A tryptophan, the only one in the target's sequence, sits on a helix among the charged and nonpolar side chains that form this binding site. The target is a Pantoea protein of the LprI lysozyme inhibitor family, or possibly one domain of it, and the binder is an antibody Fv.

Target sequence: MYGSQKKLGEQYAGIVVDTQRNWLKFRDGQCHLEAFAAKEGSNPYDFTTNLCIYRMDTERTAVLKLLPY

Starting design: VH: EVQLQQSGPELVKPGASVKMSCKASGYTFTSYYMHWVKQKPGQGLEWIGYIDPENGDTKYNEKFKGKATLTSDKSSSTAYMELSSLASEDSAVYYCAREDNDKFFQYWGQGTLVTVSA VL: NIMMTQSPSSLAVSAGEKVTMSCKSSQSLLDNDFLVYLLAWYQQKPGQSPKLLIYWADFQHSGVPDRFTGSGSGTDFTLTISSVQAEDLAVYYCHQYLRGHTFGGGTKLEIK

Co-folded model of the target and the binder:
């Protein structure tokens, strides 16, 4: 667990939460775009969506480790 | 459209076993964990466990080890739960629920009522 | 194991009133790596299966009326209904999915 939200105060914690909220909307939009050519519910759609989410979450987690705490 | 269709109600005697089903449609069955949840009449929700339909791996709430057995069949996109050694405390509605990519339960079956009567 | 405690166990309000209900966990629900709270809220109307309302503590699920909002952090979470309607008669459950799965005991909402 990052204790970063408590260490840097309540204002910082609020910004992190808001930032992740906005990023998650972006992630979902991006992964919808990547899977757009496939029919929803099909195997290609689900595979593309899951790979996109896995890639983006992995990259995002690495970026989040760069945050001060 | 994602749907989880559960098997019908069961009336069973103490000591017997029952096996219920949850047929999935509208998505890739093997890409998402299937969870099972118990609800006794007029009471809250209790997590039983999950199965990974891709490889058959399961995880159980410790309370339900030995009571519940989770299986699935890729070819029919159906998950199953068997309850053994039934007793009155096993009388409940049992739900299947699909884990979303982000681990919460967006899709739920309609529930299977199990009534254990002496 | 993460324990979940909801309060109140039941309440009755008039249509149009604001309702808040509480969910408390025995430990923080923050995902250490992703920095989101792994808490959901479900509505269960009489005779129906649970329906997802809120995930990640404050994300409103698609199609859920705007009057339903989630808030909170750490171990203390709140579901708010800004103007209760007759169809909101239900039991509301919180759900932690950080480690295993645990549901709160539920808050029953009745409309006077």

None of these binders has been made or tested, so all structures and binding effects are predictions. Numbering runs sequentially along each chain. Each mutant is built on and compared with the parent, the best design so far.

## Heavy-chain 28 and light-chain 35

Heavy-chain Thr28 in CDR-H1 hydrogen-bonds to the target's Asn43, Asp46 and Ser42 backbone, while light-chain Leu35 in CDR-L1 rests against its Val16 and Leu64. Can heavy-chain T28L + light-chain L35E out-bind the parent?

No, it is predicted to fall far short, with no reliable bound structure. Leucine lacks threonine's hydroxyl, and glutamate brings a charge to a nonpolar patch. Either could be responsible.

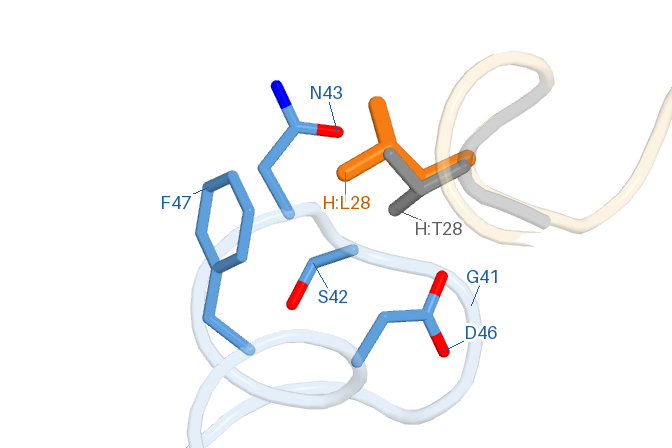
Heavy-chain T28L is overlaid on the parent's pose near the target's Ser42, Asn43 and Asp46, with the old side chain gray, the new one orange and target residues blue. Dashes in these pictures mark polar contacts in a single prediction; the discussion ignores those that don't recur across predictions.

## Light-chain 35

Light-chain L35G removes the side chain touching the target's Val16 and Leu64. Is this mutant a stronger or weaker binder?

Much weaker, by prediction, and its placement is uncertain. Glycine probably leaves the hydrophobic patch uncovered and may also loosen the loop.

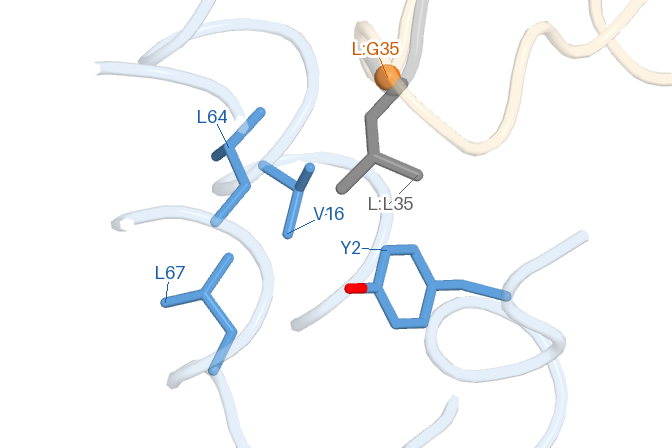
Light-chain L35G is overlaid on the parent's pose near the target's Val16 and Leu64.

## Heavy-chain 32 and light-chain 58

Heavy-chain Tyr32 grazes the target's Asp46 and Asn50. Light-chain Asp58 in CDR-L2 holds its Arg21 through a salt bridge and a backbone hydrogen bond. Is heavy-chain Y32W + light-chain D58P harmful or helpful?

Very harmful, apparently: the modelled complex has no dependable arrangement. Proline gives up the charge and constrains the backbone, while tryptophan may be too bulky. Their effects cannot be separated.

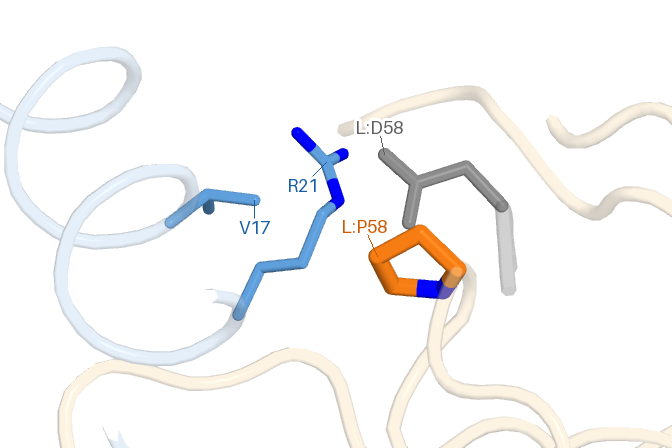
Light-chain D58P is shown with the target's Val17 and Arg21.

## Heavy-chain 101 and 102

In CDR-H3, Asn101 hydrogen-bonds to the target's Asn50 and leans on its Ile53. Asp102 forms a salt bridge with the target's Arg27, although the like-charged Asp57 is close. Is heavy-chain N101S + D102Y beneficial, detrimental or neutral?

Severely detrimental in the prediction, which yields no trustworthy pose. Losing the salt bridge is a plausible cause, but the shorter serine may contribute.

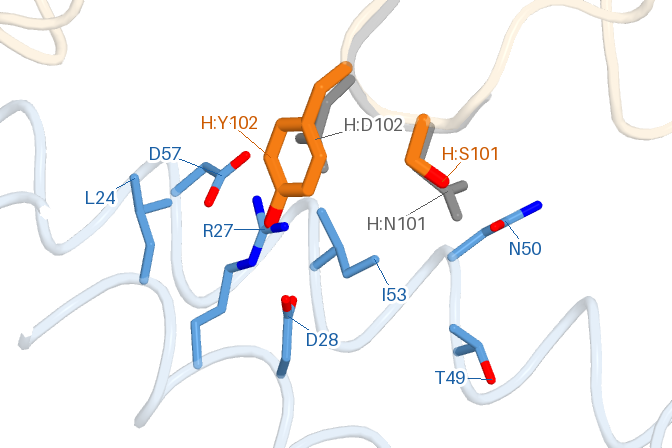
Heavy-chain N101S + D102Y is overlaid on the parent's pose near the target's Arg27, Asn50, Ile53 and Asp57.

## Light-chain 34

Light-chain Phe34 lies against the target's Trp23, Leu24, Asp57 and Arg60, and its backbone hydrogen-bonds to Gln20. Does predicted binding go up, go down or stay flat after F34R?

Down, steeply, and the mutant cannot be placed with confidence. Although Asp57 offers an opposite charge, arginine probably suits the nonpolar surfaces poorly and may be repelled by Arg60.

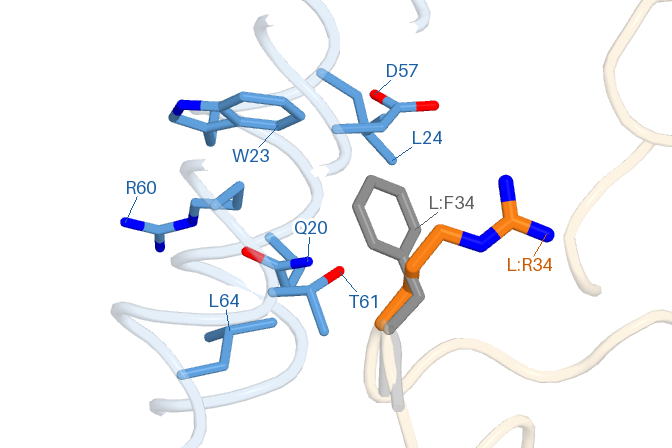
Light-chain F34R is overlaid on the parent's pose near the target's Trp23, Leu24, Asp57 and Arg60.

## Heavy-chain 27

Heavy-chain Tyr27 only brushes the target's Gly41 and Asp46. Can the Y27F mutant out-bind the parent?

No, it is predicted to tie, so the parent stays. Phe27 makes the same glancing contacts, suggesting that the hydroxyl matters little. Heavy-chain Tyr32 now packs and hydrogen-bonds with the target's Asp46, without evident benefit.

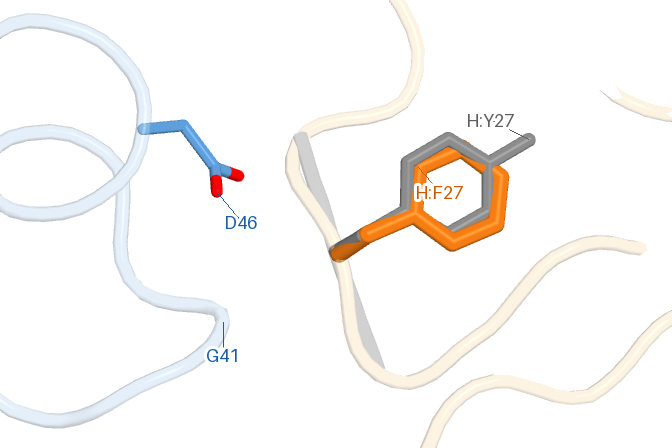
Heavy-chain Y27F is shown with the target's Gly41 and Asp46.

## Heavy-chain 32 and light-chain 33

Heavy-chain Tyr32 skims the target's Asp46 and Asn50, and light-chain Asp33 skims its Thr61 and Leu64. Does heavy-chain Y32P + light-chain D33N make a stronger or weaker binder?

A far weaker one is expected, with no convincing bound structure. Such faint contacts do not explain the drop. Proline may distort CDR-H1, but the lost aspartate charge could also matter.

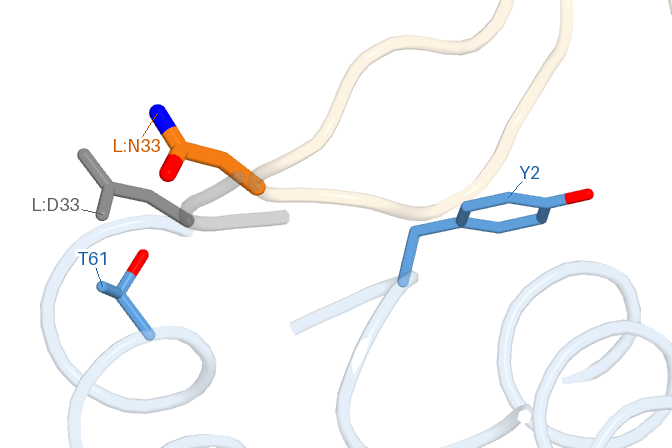
Light-chain D33N is shown with the target's Tyr2 and Thr61.

## Heavy-chain 100 and light-chain 34

Heavy-chain Asp100 has no steady target contact, whereas light-chain Phe34 meets Gln20, Trp23, Leu24, Asp57 and Arg60. Is heavy-chain D100T + light-chain F34L harmful or helpful?

Helpful, according to the prediction, and this mutant becomes the parent. Leu34 keeps those contacts except the one with Leu24, which light-chain Val36 now touches. Light-chain Asp33 settles against the target's Thr61, and heavy-chain Tyr32 hydrogen-bonds to its Asp46.

The smaller hydrophobic side chain may let CDR-L1 seat better. Thr100 makes no steady contact but removes a charge from CDR-H3, so neither edit can take sole credit.

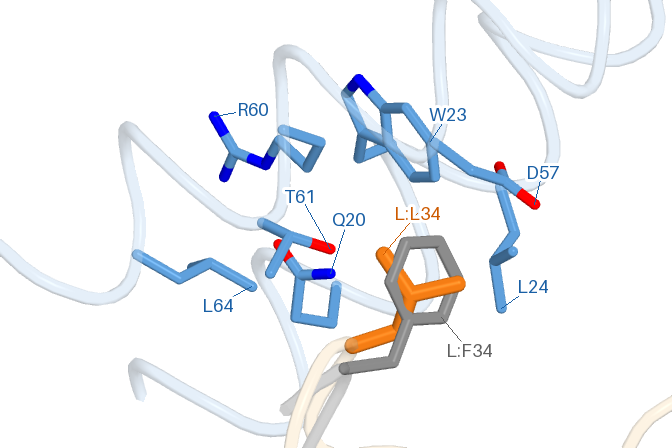
Light-chain F34L is shown with the target's Gln20, Trp23, Leu24, Asp57 and Arg60.

## Light-chain 36

Light-chain Val36 rests on the target's Leu24. Would V36I count as beneficial, detrimental or neutral?

Beneficial for computed binding, and the edit is carried forward. Ile36 touches the same leucine. It keeps valine's branched shape and adds a carbon, probably filling the space more snugly.

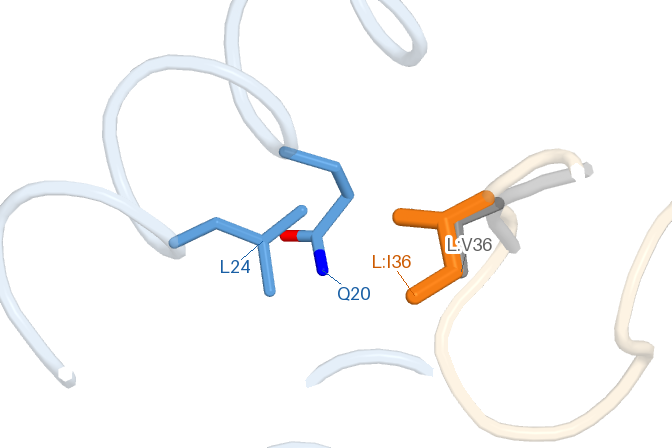
Light-chain V36I is shown with the target's Gln20 and Leu24.

## Heavy-chain 32 and light-chain 58 revisited

Heavy-chain Tyr32 now packs and hydrogen-bonds with the target's Asp46, and light-chain Asp58 still pairs with its Arg21. Is binding up, down or flat after heavy-chain Y32L + light-chain D58Y?

Predicted binding is sharply down, with no credible pose. As with proline at light-chain 58, the salt bridge cannot form, which suggests that the charge matters. Both mutants also change heavy-chain 32, however, so the cause remains open.

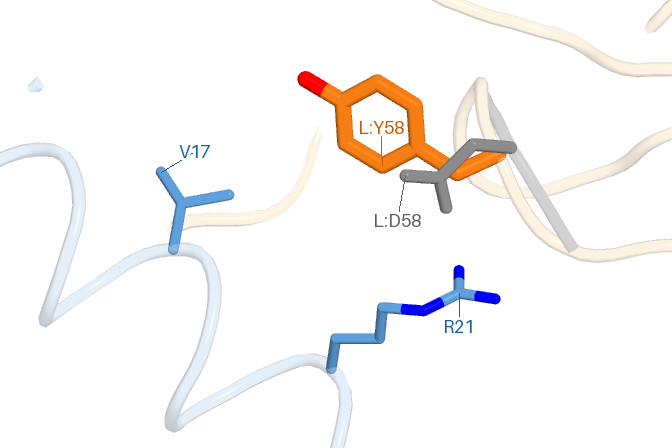
Light-chain D58Y is overlaid on the parent's pose near the target's Val17 and Arg21.

## Heavy-chain 31 and light-chain 59

Heavy-chain Ser31 lightly touches the target's Asp46 and Asn50, while light-chain Phe59 lies across its Arg21, Leu24 and Lys25. Can heavy-chain S31G + light-chain F59R out-bind the parent?

No, its predicted binding is far poorer and its position unresolved. Arginine would bring positive charge to an already positive surface, and glycine could make CDR-H1 more flexible.

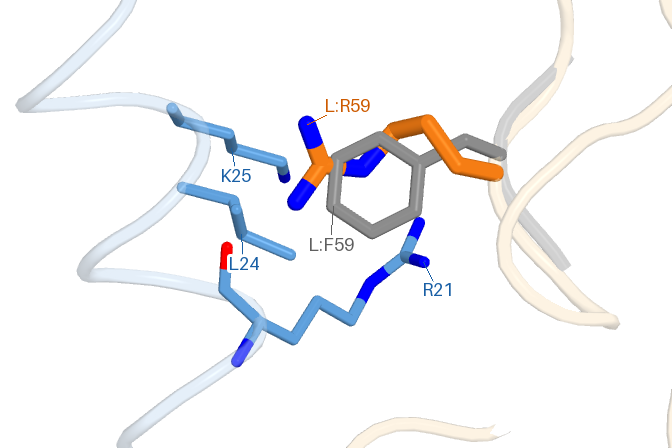
Light-chain F59R is overlaid on the parent's pose near the target's Arg21, Leu24 and Lys25.

## Heavy-chain 27 and 101

Heavy-chain Tyr27 sits at the fringe by the target's Gly41 and Asp46, and Asn101 engages its Asn50 and Ile53. Is the heavy-chain Y27N + N101H mutant a stronger or weaker binder?

Neither: it is modelled about on par with the parent, which is kept. Asn27 stays peripheral, and His101 touches Ile53 without the hydrogen bond to Asn50. Heavy-chain Tyr32 gains contact with Asn50, and heavy-chain Asp102 is no longer close to the target's Asp57. That hydrogen bond may be dispensable, or these shifts may offset its loss.

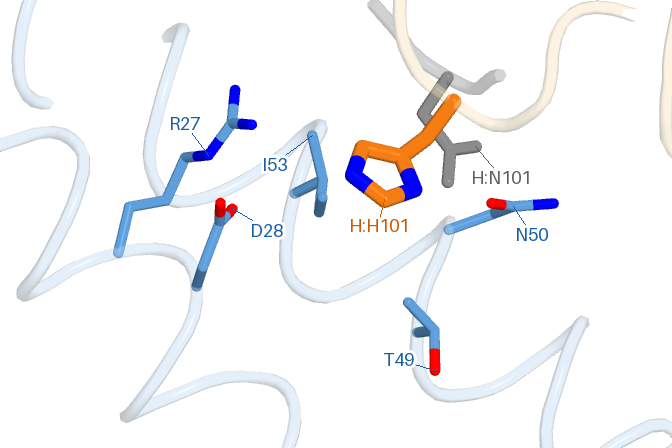
Heavy-chain N101H is shown with the target's Arg27, Asn50 and Ile53.

## Light-chain 38 and 99

Neither Leu38 in CDR-L1 nor Arg99 in CDR-L3 touches the target steadily. Is light-chain L38D + R99S harmful or helpful?

Harmful, it appears, as predicted binding weakens. The new residues also lack steady contacts, so the interface offers no explanation. The edits may disturb loop support, or the added net negative charge may be unfavorable.

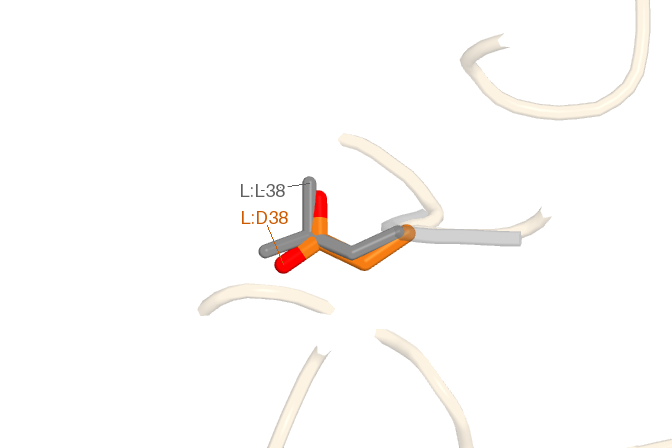
Light-chain L38D is shown with no target residue close enough to draw.

## Light-chain 59

Light-chain F59R, now on its own, replaces the ring that covers the target's Arg21, Leu24 and Lys25. Is it beneficial, detrimental or neutral?

Strongly detrimental by computation, again without a reliable complex. This edit is therefore enough for a large loss without heavy-chain S31G. A neutral ring can lie on leucine and the hydrocarbon stems of the basic residues, whereas arginine probably meets repulsion.

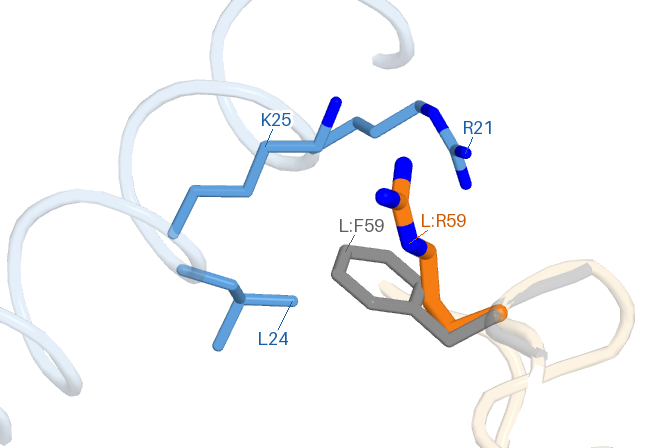
Light-chain F59R alone is overlaid on the parent's pose near the target's Arg21, Leu24 and Lys25.

## Heavy-chain 32 and 54

Heavy-chain Tyr32 leans on and hydrogen-bonds to the target's Asp46, while Glu54 in CDR-H2 has no lasting contact. Is binding up, down or flat after heavy-chain Y32F + E54G?

Up, in the prediction, and both edits are kept. Phe32 still packs against Asp46, so the hydrogen bond seems unnecessary. Gly54 makes no steady contact but may help by removing a charge or freeing the loop. Either edit could supply the gain.

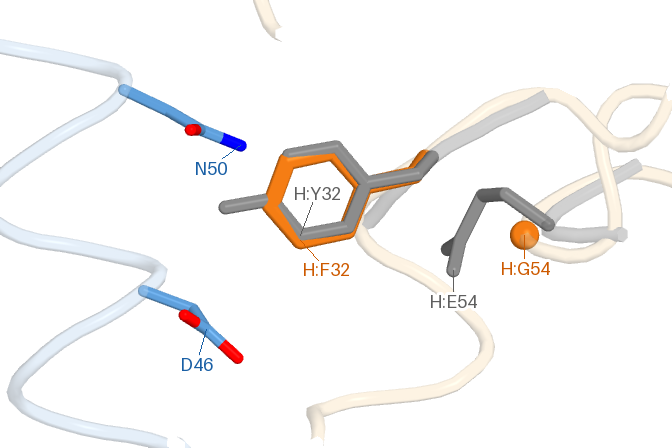
Heavy-chain Y32F + E54G is shown with the target's Asp46 and Asn50.

## What the target wants

The best design carries heavy-chain Y32F + E54G + D100T and light-chain F34L + V36I. It is predicted to bind far better than the starting design, with moderate confidence in its interface.

Final design: VH: EVQLQQSGPELVKPGASVKMSCKASGYTFTSFYMHWVKQKPGQGLEWIGYIDPGNGDTKYNEKFKGKATLTSDKSSSTAYMELSSLASEDSAVYYCARETNDKFFQYWGQGTLVTVSA VL: NIMMTQSPSSLAVSAGEKVTMSCKSSQSLLDNDLLIYLLAWYQQKPGQSPKLLIYWADFQHSGVPDRFTGSGSGTDFTLTISSVQAEDLAVYYCHQYLRGHTFGGGTKLEIK

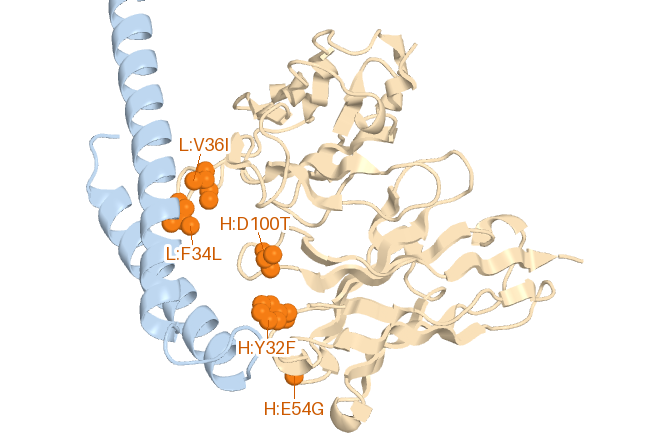
The final complex shows the target in pale blue, the binder in pale orange and side chains that differ from the start as orange spheres.

The predictions favor hydrophobic light-chain residues on the target's helices: Leu34 against Trp23, Leu35 against Val16 and Leu64, and Ile36, Trp56 and Phe59 around Leu24. Single edits support leucine over glycine at 35 and isoleucine over valine at 36, and argue against arginine at 34 or 59.

They also favor keeping the polar contacts, although these are only ever changed in paired edits. Light-chain Asp58 and heavy-chain Asp102 meet the target's Arg21 and Arg27, and heavy-chain Thr28 hydrogen-bonds to its Ser42 and Asp46. Heavy-chain 32 appears to suit a phenylalanine or tyrosine ring beside Asp46, while heavy-chain 27 and 101 tolerate some variation.

The modelled results discourage stripping hydrophobic cover, placing positive charge beside the target's basic residues, and assuming that a loop residue is free to change because it does not touch the target.